Engineer: A lone tryptophan is the only aromatic residue in this site on a RecA/RadA family phage recombinase from Methanococcus maripaludis. The binder is an antibody Fv, numbered sequentially along each chain.

The target is: MSVPPISGTLPTAQAPNTLVQLSSGNIVPATAGTTPVIQGILSPSGTKDEDGNIAAGTMANMEWFGVQIVKIKDGETIVAGDLINADPTTFEAIKDNVNGVFEVVRVRGSYADVWFK

The starting design is: VH: DVQLQESGPSLVKPSQTLSLTCSVTGDSVTSNAWSWIRKFPGNRLEYMGYVMPTGYLYYNPSLKSRISITRDTSKNQYYLDLNSVTTEDTATYYCANKLLEYWGQGTLVTVSA VL: DIVLTQSPATLSVTPGNSVSLSCRASQSVRNFLHWYQQKSHESPRLLIKAASTRMSGIPSRFSGSGSGTDFTLSINSVETEDFGMYFCQQNYENPFTFGGGTKLEIK

The two are predicted to dock like this:
Amino acid sequence: MSVPPISGTLPTAQAPNTLVQLSSGNIVPATAGTTPVIQGILSPSGTKDEDGNIAAGTMANMEWFGVQIVKIKDGETIVAGDLINADPTTFEAIKDNVNGVFEVVRVRGSYADVWFK
Amino acid sequence: DVQLQESGPSLVKPSQTLSLTCSVTGDSVTSNAWSWIRKFPGNRLEYMGYVMPTGYLYYNPSLKSRISITRDTSKNQYYLDLNSVTTEDTATYYCANKLLEYWGQGTLVTVSA
Amino acid sequence: DIVLTQSPATLSVTPGNSVSLSCRASQSVRNFLHWYQQKSHESPRLLIKAASTRMSGIPSRFSGSGSGTDFTLSINSVETEDFGMYFCQQNYENPFTFGGGTKLEIK
Repeated sequence: MSVPPISGTLPTAQAPNTLVQLSSGNIVPATAGTTPVIQGILSPSGTKDEDGNIAAGTMANMEWFGVQIVKIKDGETIVAGDLINADPTTFEAIKDNVNGVFEVVRVRGSYADVWFK
Repeated sequence: DVQLQESGPSLVKPSQTLSLTCSVTGDSVTSNAWSWIRKFPGNRLEYMGYVMPTGYLYYNPSLKSRISITRDTSKNQYYLDLNSVTTEDTATYYCANKLLEYWGQGTLVTVSA
Repeated sequence: DIVLTQSPATLSVTPGNSVSLSCRASQSVRNFLHWYQQKSHESPRLLIKAASTRMSGIPSRFSGSGSGTDFTLSINSVETEDFGMYFCQQNYENPFTFGGGTKLEIK
């Protein structure tokens, strides 16, 4: 019933629960902007560095299907029914009802439950 | 290509329920977010509410819980019900996607005794 | 609710001249401000999304600018087919709202 995550090398450290895509077998930050490329979130299950990020150069997992938990960028006013894009610096969720690609189904504190379908 | 077409009565009596249908072609009614908009005499537009692909509903509080939006997957249609109408509900009603890129042609509904 | 105030209410112009239409929001909507044209007996048509992005098929004489609370739709060299109503609309915060419109008419 559950869909397994996609594994790949994470070349650059990145915070868990932030937005990612695949590039040549690597997990890399999502592309932000008016034509975003977002394929999932960086799983918190990976090896963490001393800053709490998923460590650079390690194998990591991308959660890419179903409802996934995404960190909301501080200062965003996201609610259920909004669409999200990636922040170009932190790759956290930002409200984007114009170019956003995934639906927010609920908000829990500083995290959004986002439907990746 | 996505196309939307409103249908329903053009005249409704006060206190009745206004019921409209939007027929969607070129997309599944559950694959996009869909909305209802109305335009009053005097060129004032109101965004009435929307339904998301998950079924999440948003209704404009100005409608005081009189509004209902539903979908029928088998007919590929979505619906507006507006309860307890008054003459102030006389308007041209449009269906559209949530982002208002695709609009139906609009249907004038007059509320009159 | 976020109020969008459009000015002027009516703008009379001779074809060939350029005009600017204003939309002012009661609070920041960032760039979630969109411009629509509606001619008599037609549905609204999206001209400009996200303050400045012209939709496919919209003539280059239409352009949008602004962010936050102050937005402008510019029409260079108005043509006779441009006359009609123009609305701004925000989808930053529920309930989504429209401006009161600017009527563009022949002088």

Analyst: Every structure and binding effect here is predicted, and none is measured. Binder residues carry VH or VL, and all others belong to the target.

Engineer: The first round swaps VL Phe96 to Ile, in CDR-L3, where the ring only grazes Asn97. What happens?

Analyst: It ranks worse, and the model cannot place the antibody reliably. So faint a contact hardly explains that, though the ring may support its own loop. The starting design stays the incumbent.

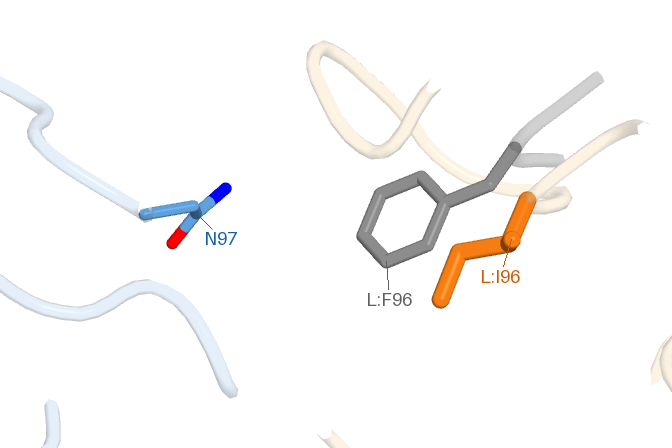
VL Phe96 to Ile beside Asn97, with the old side chain gray, the new one orange and the target's residues blue. In every panel, a dashed line is a polar contact in that particular model; only those that persist from model to model count as bonds in the text.

Engineer: Next come VH Tyr56 to Arg, VL Lys49 to Leu and VL Tyr92 to Asn. VH Tyr56 rests on Ala80 and Gly81, and VL Lys49 on Val98. VL Tyr92 hydrogen-bonds to Thr77, lies against Lys95 and bonds to that lysine through its own backbone.

Analyst: That is a large predicted loss, with no dependable binding arrangement. Three contact points change at once, so the blame cannot be divided.

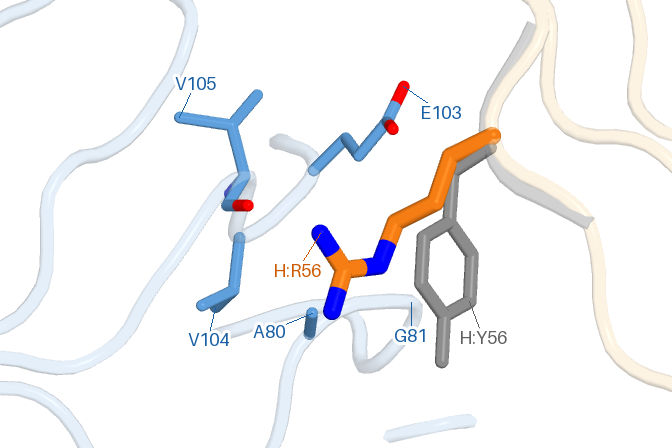
VH Tyr56 to Arg, overlaid on the earlier pose near Ala80, Gly81 and Glu103.

Engineer: What about VH Lys98 to Arg with VL Phe32 to Met? The CDR-H3 lysine bonds to the Gly81 backbone, and the CDR-L1 ring covers Lys95, Asp96 and Val98.

Analyst: Predicted affinity is far higher, and this becomes the incumbent. The arginine keeps the Gly81 bond and adds one to Asn97, the methionine covers the same residues as the ring, and VH Met52 reaches Leu83. Arginine's broad guanidinium group may help by bridging two parts of the site, but neither swap is tested alone.

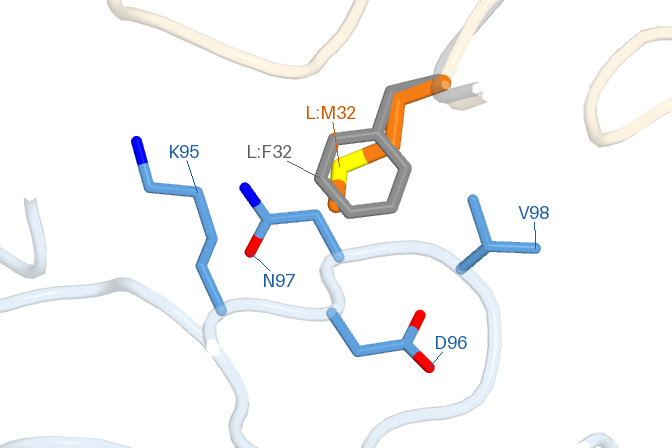
VL Phe32 to Met beside Lys95, Asp96, Asn97 and Val98.

Engineer: Now take VL Asn91 to Tyr and VL Tyr92 to Thr. The asparagine hydrogen-bonds with Asn97, while its neighbour holds Thr77 and Lys95.

Analyst: The pair ranks far worse and yields no trustworthy complex. A bulky ring may crowd Asn97, or threonine may be too short to cover Lys95.

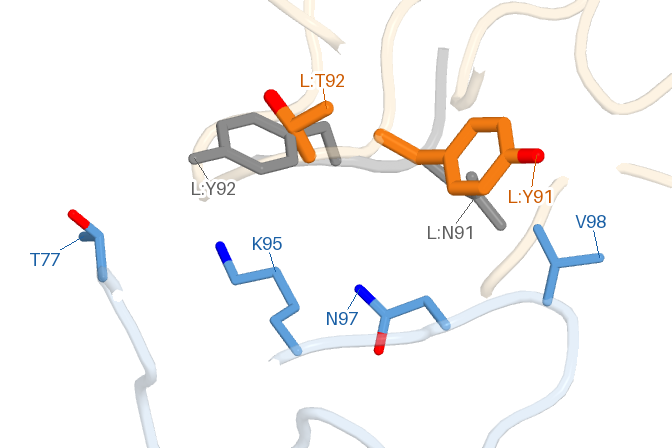
VL Asn91 to Tyr and VL Tyr92 to Thr near Thr77, Lys95 and Asn97.

Engineer: And VH Arg98 to Gly with VL Tyr92 to Arg? One links Gly81 and Asn97, the other Thr77 and Lys95.

Analyst: By the model, this is much less likely to bind, and its placement is uncertain. Glycine has no side chain to form the bridge, and arginine near Lys95 could be repelled.

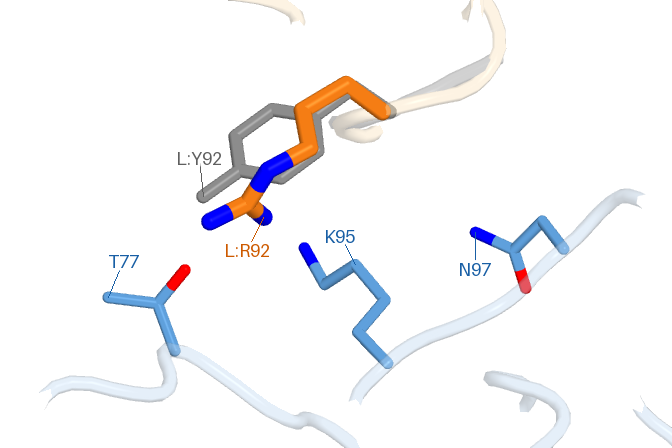
VL Tyr92 to Arg, overlaid on the earlier pose with Thr77, Lys95 and Asn97.

Engineer: This round combines VH Thr54 to Phe, VH Tyr56 to Ala and VL Arg30 to Val. The threonine bonds to Glu103 and touches Trp115, the tyrosine covers Ala80 and Gly81, and the arginine forms a salt bridge with Glu76.

Analyst: Together they are predicted to be very damaging, and no clear binding mode emerges. The new side chains can supply neither hydrogen bonds nor charge, and alanine offers little surface. Any of these could matter.

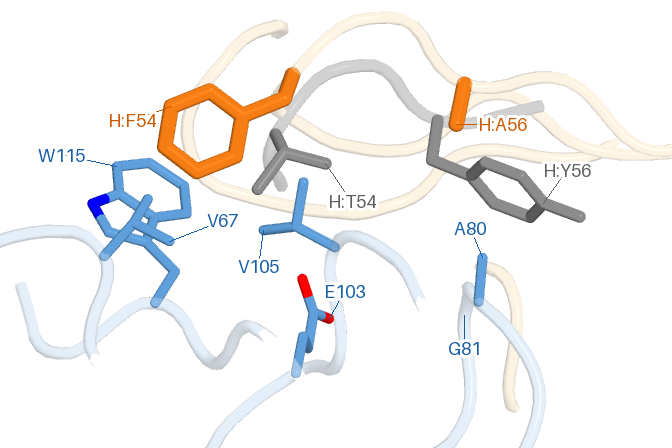
VH Thr54 to Phe and VH Tyr56 to Ala near Ala80, Gly81, Glu103 and Trp115.

Engineer: How does VH Leu99 to Phe fare? This CDR-H3 leucine just brushes Asn97 and Val98.

Analyst: Predicted affinity is far lower. The ring meets Leu83 and Asn97, but VH Arg98 loses its Asn97 bond, VH Met52 leaves Leu83, and the VH Thr54 backbone releases Glu103. The added bulk seems to displace more useful contacts.

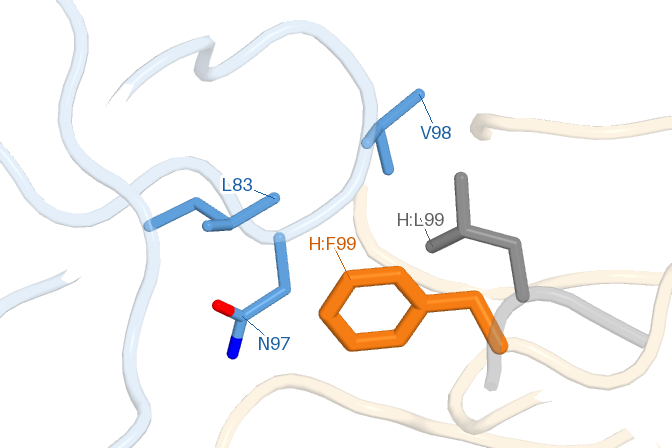
VH Leu99 to Phe beside Leu83, Asn97 and Val98.

Engineer: Then comes VH Thr54 to Ser, in CDR-H2. The threonine bonds to Glu103 through both backbone and side chain, and leans on Glu103 and Trp115.

Analyst: It ranks better and is carried forward. Serine keeps those bonds and the Trp115 contact but no longer presses against Glu103. Dropping the methyl group may let the hydroxyl sit more comfortably by the carboxylate.

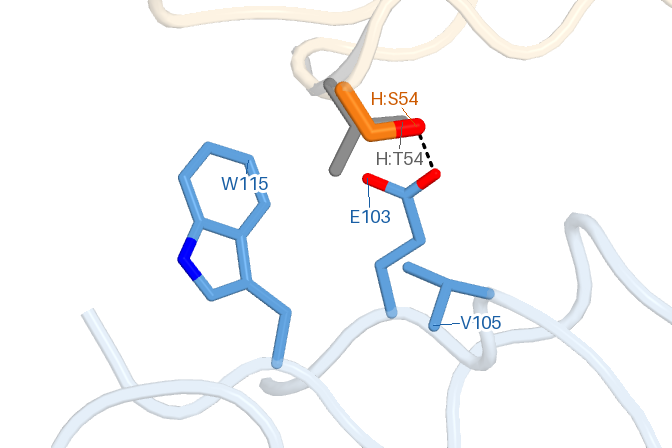
VH Thr54 to Ser with Glu103, Val105 and Trp115.

Engineer: What of VH Leu57 to Ile, VL Leu33 to Phe and VL Glu93 to Asp? Neither leucine has a lasting contact with the target, and the glutamate only skims Lys95.

Analyst: This is a predicted gain, and all three join the incumbent. The aspartate forms a salt bridge with Lys95, perhaps because the shorter chain positions its charge better. The other two still sit off the interface, though they could contribute by shaping their loops.

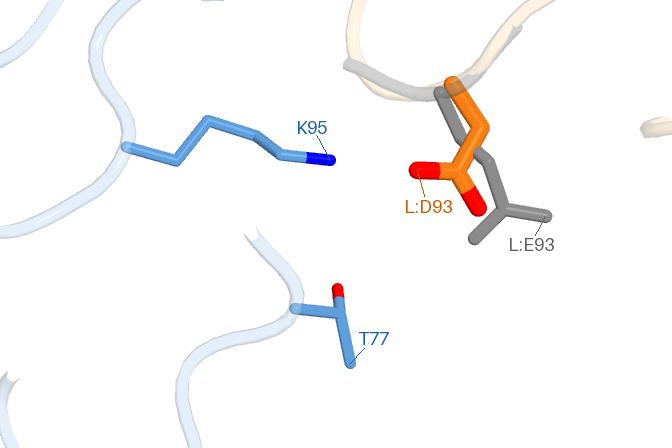
VL Glu93 to Asp near Thr77 and Lys95.

Engineer: Next are VH Pro53 to Tyr, VH Tyr56 to Leu and VH Arg98 to Gln. The proline lightly meets Glu103, Trp115 and Lys117, the tyrosine covers Ala80 and Gly81, and the arginine bridges Gly81 and Asn97.

Analyst: The combination ranks worse. VH Tyr53 bonds to Glu103 through its backbone, VH Leu56 shifts to Val105, and VH Tyr58 takes up Ala80 and Gly81. VH Gln98 holds nothing consistently, so the new contacts may not repay the lost bridge.

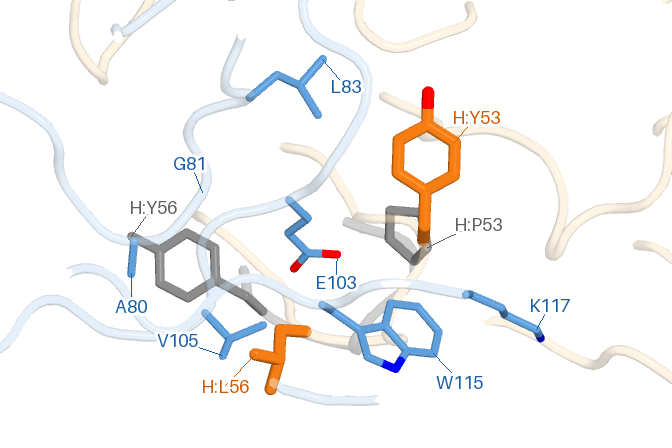
VH Pro53 to Tyr and VH Tyr56 to Leu among Ala80, Gly81, Glu103, Val105 and Trp115.

Engineer: And VH Ser54 to His, where the serine bonds to Glu103 and touches Trp115?

Analyst: Predicted affinity is lower. Histidine keeps those contacts and even adds a hydrogen bond to Trp115, so contacts alone don't explain it. A preference for small residues would fit everything tried here.

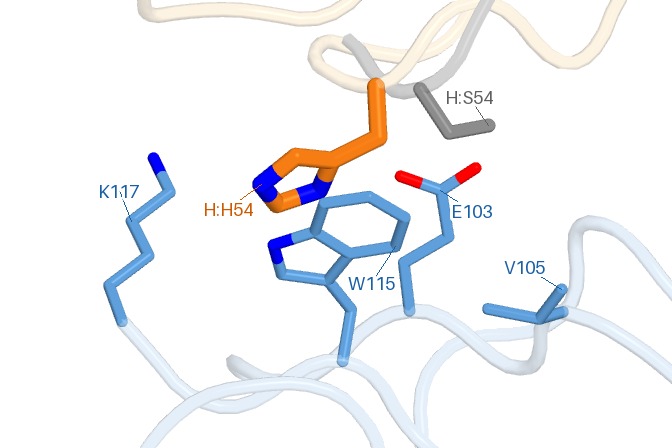
VH Ser54 to His beside Glu103, Val105, Trp115 and Lys117.

Engineer: Consider VH Arg98 to Tyr with VL Tyr92 to Ile. The arginine bonds to Gly81 and Asn97, and VL Tyr92 now engages only Lys95, by packing and a backbone bond.

Analyst: The predicted loss is large. VH Tyr98 bonds to both of the arginine's partners and reaches Leu83, while VL Ile92 keeps only the backbone bond. The missing packing against Lys95 may be responsible, or the missing arginine charge.

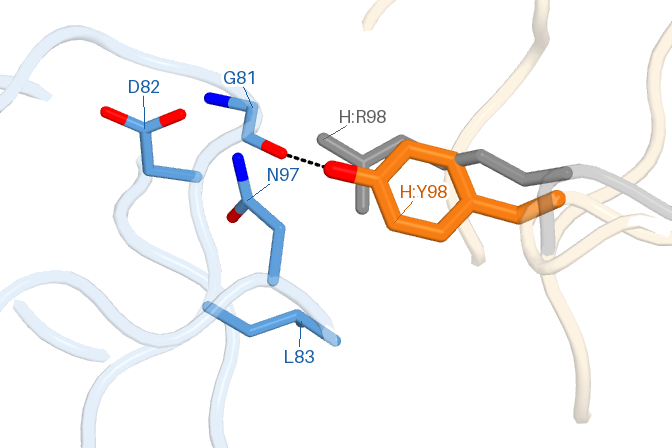
VH Arg98 to Tyr with Gly81, Asp82, Leu83 and Asn97.

Engineer: What follows from VH Ser31 to Met and VH Tyr56 to Phe? The serine grazes Lys117, and the tyrosine lies over Ala80 and Gly81.

Analyst: They are predicted to be tolerated, ranking about the same, so the incumbent stays. Methionine remains peripheral and phenylalanine covers the same patch, suggesting that the tyrosine's hydroxyl is dispensable.

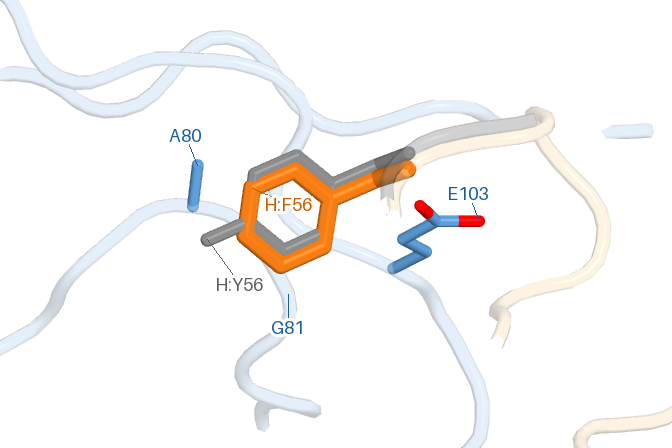
VH Tyr56 to Phe near Ala80, Gly81 and Glu103.

Engineer: How about VL Tyr92 to Glu with VL Phe96 to Ile? The first lies along Lys95, and the second is just within reach of Asn97.

Analyst: That ranks far worse. Glutamate retains only the backbone bond to Lys95, and isoleucine makes no lasting contact. VL Met32 slips off Lys95 and Asn97, and VL Asn91 loses its bond to the Asn97 backbone. New links from VH Tyr56 to Ala80 and VH Arg98 to Asp82 apparently cannot compensate. The VL Phe96 swap is already unfavorable alone, so both may contribute.

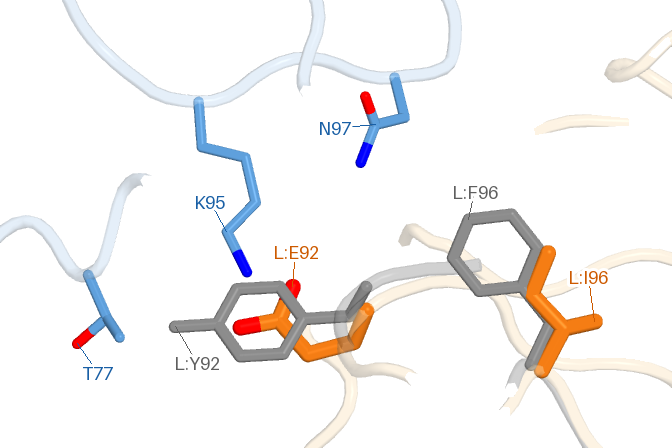
VL Tyr92 to Glu and VL Phe96 to Ile near Thr77, Lys95 and Asn97.

Engineer: And VL Tyr92 to Pro by itself, at that same Lys95 contact?

Analyst: The model makes it far less likely to bind. The backbone bond survives, but the packing against Lys95 goes, VL Met32 leaves Asp96, and VL Asn91 again loses the Asn97 backbone. VH Leu99 and VL Ala50 gain some packing. Both the absent ring and proline's constraint on the loop could matter.

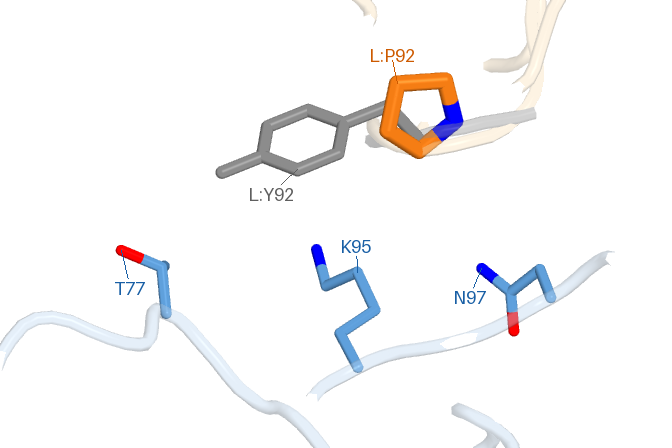
VL Tyr92 to Pro beside Thr77, Lys95 and Asn97.

Engineer: Now take VH Ala33 to Gly, VH Tyr58 to Asp and VL Met32 to Glu. The VH pair have no regular target contact, while the methionine spans Lys95 through Val98.

Analyst: Predicted affinity is much lower. The glutamate hydrogen-bonds to Asn97 but puts negative charge beside Asp96. VH Met52 also leaves Gly81, and VL Asn91 loses the Asn97 backbone. Repulsion is a plausible cause, although the VH swaps may share the blame.

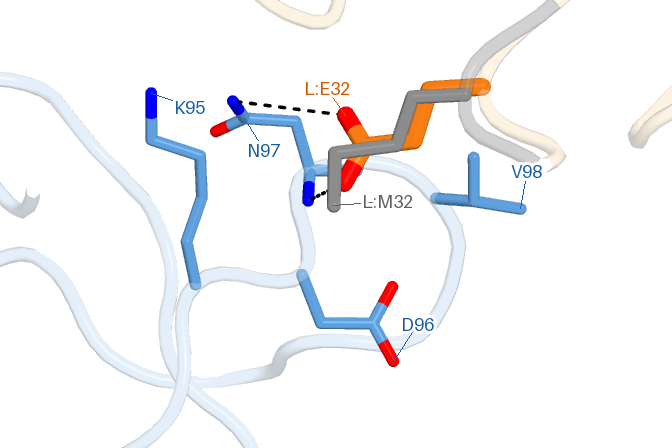
VL Met32 to Glu with Lys95, Asp96, Asn97 and Val98.

Engineer: Which design comes out best overall?

Analyst: It is the one carrying VH Ser54, VH Ile57, VH Arg98, VL Met32, VL Phe33 and VL Asp93. It ranks far better than the start, and its interface is confidently predicted.

Its sequence is: VH: DVQLQESGPSLVKPSQTLSLTCSVTGDSVTSNAWSWIRKFPGNRLEYMGYVMPSGYIYYNPSLKSRISITRDTSKNQYYLDLNSVTTEDTATYYCANRLLEYWGQGTLVTVSA VL: DIVLTQSPATLSVTPGNSVSLSCRASQSVRNMFHWYQQKSHESPRLLIKAASTRMSGIPSRFSGSGSGTDFTLSINSVETEDFGMYFCQQNYDNPFTFGGGTKLEIK

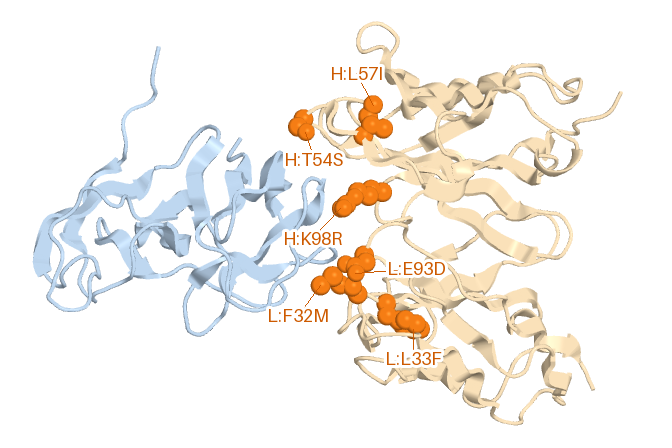
The whole final complex, with the target pale blue, the binder pale orange and side chains that differ from the start as orange spheres.

Engineer: So what does this target want from a binder?

Analyst: The predictions favor a close VL fit around Lys95 through Val98. That means uncharged packing from VL Met32, hydrogen bonds from VL Asn91 to Asn97, and both the VL Tyr92 ring and the short acid VL Asp93 at Lys95. VL His34 and VL Lys49 flank Val98, and VL Arg30 pairs with Glu76.

On the other chain, they favor the long hydrogen-bond donor VH Arg98 between Gly81 and Asn97, the small hydroxyl of VH Ser54 at Glu103 and Trp115, and an aromatic ring at VH position 56 over Ala80 and Gly81, with VH Met52 alongside.

They disfavor extra bulk at VH positions 54 and 99, and the loss of VL Tyr92 or VL Phe96. Less certainly, since it is only tried in combination, they also argue against an acid beside Asp96.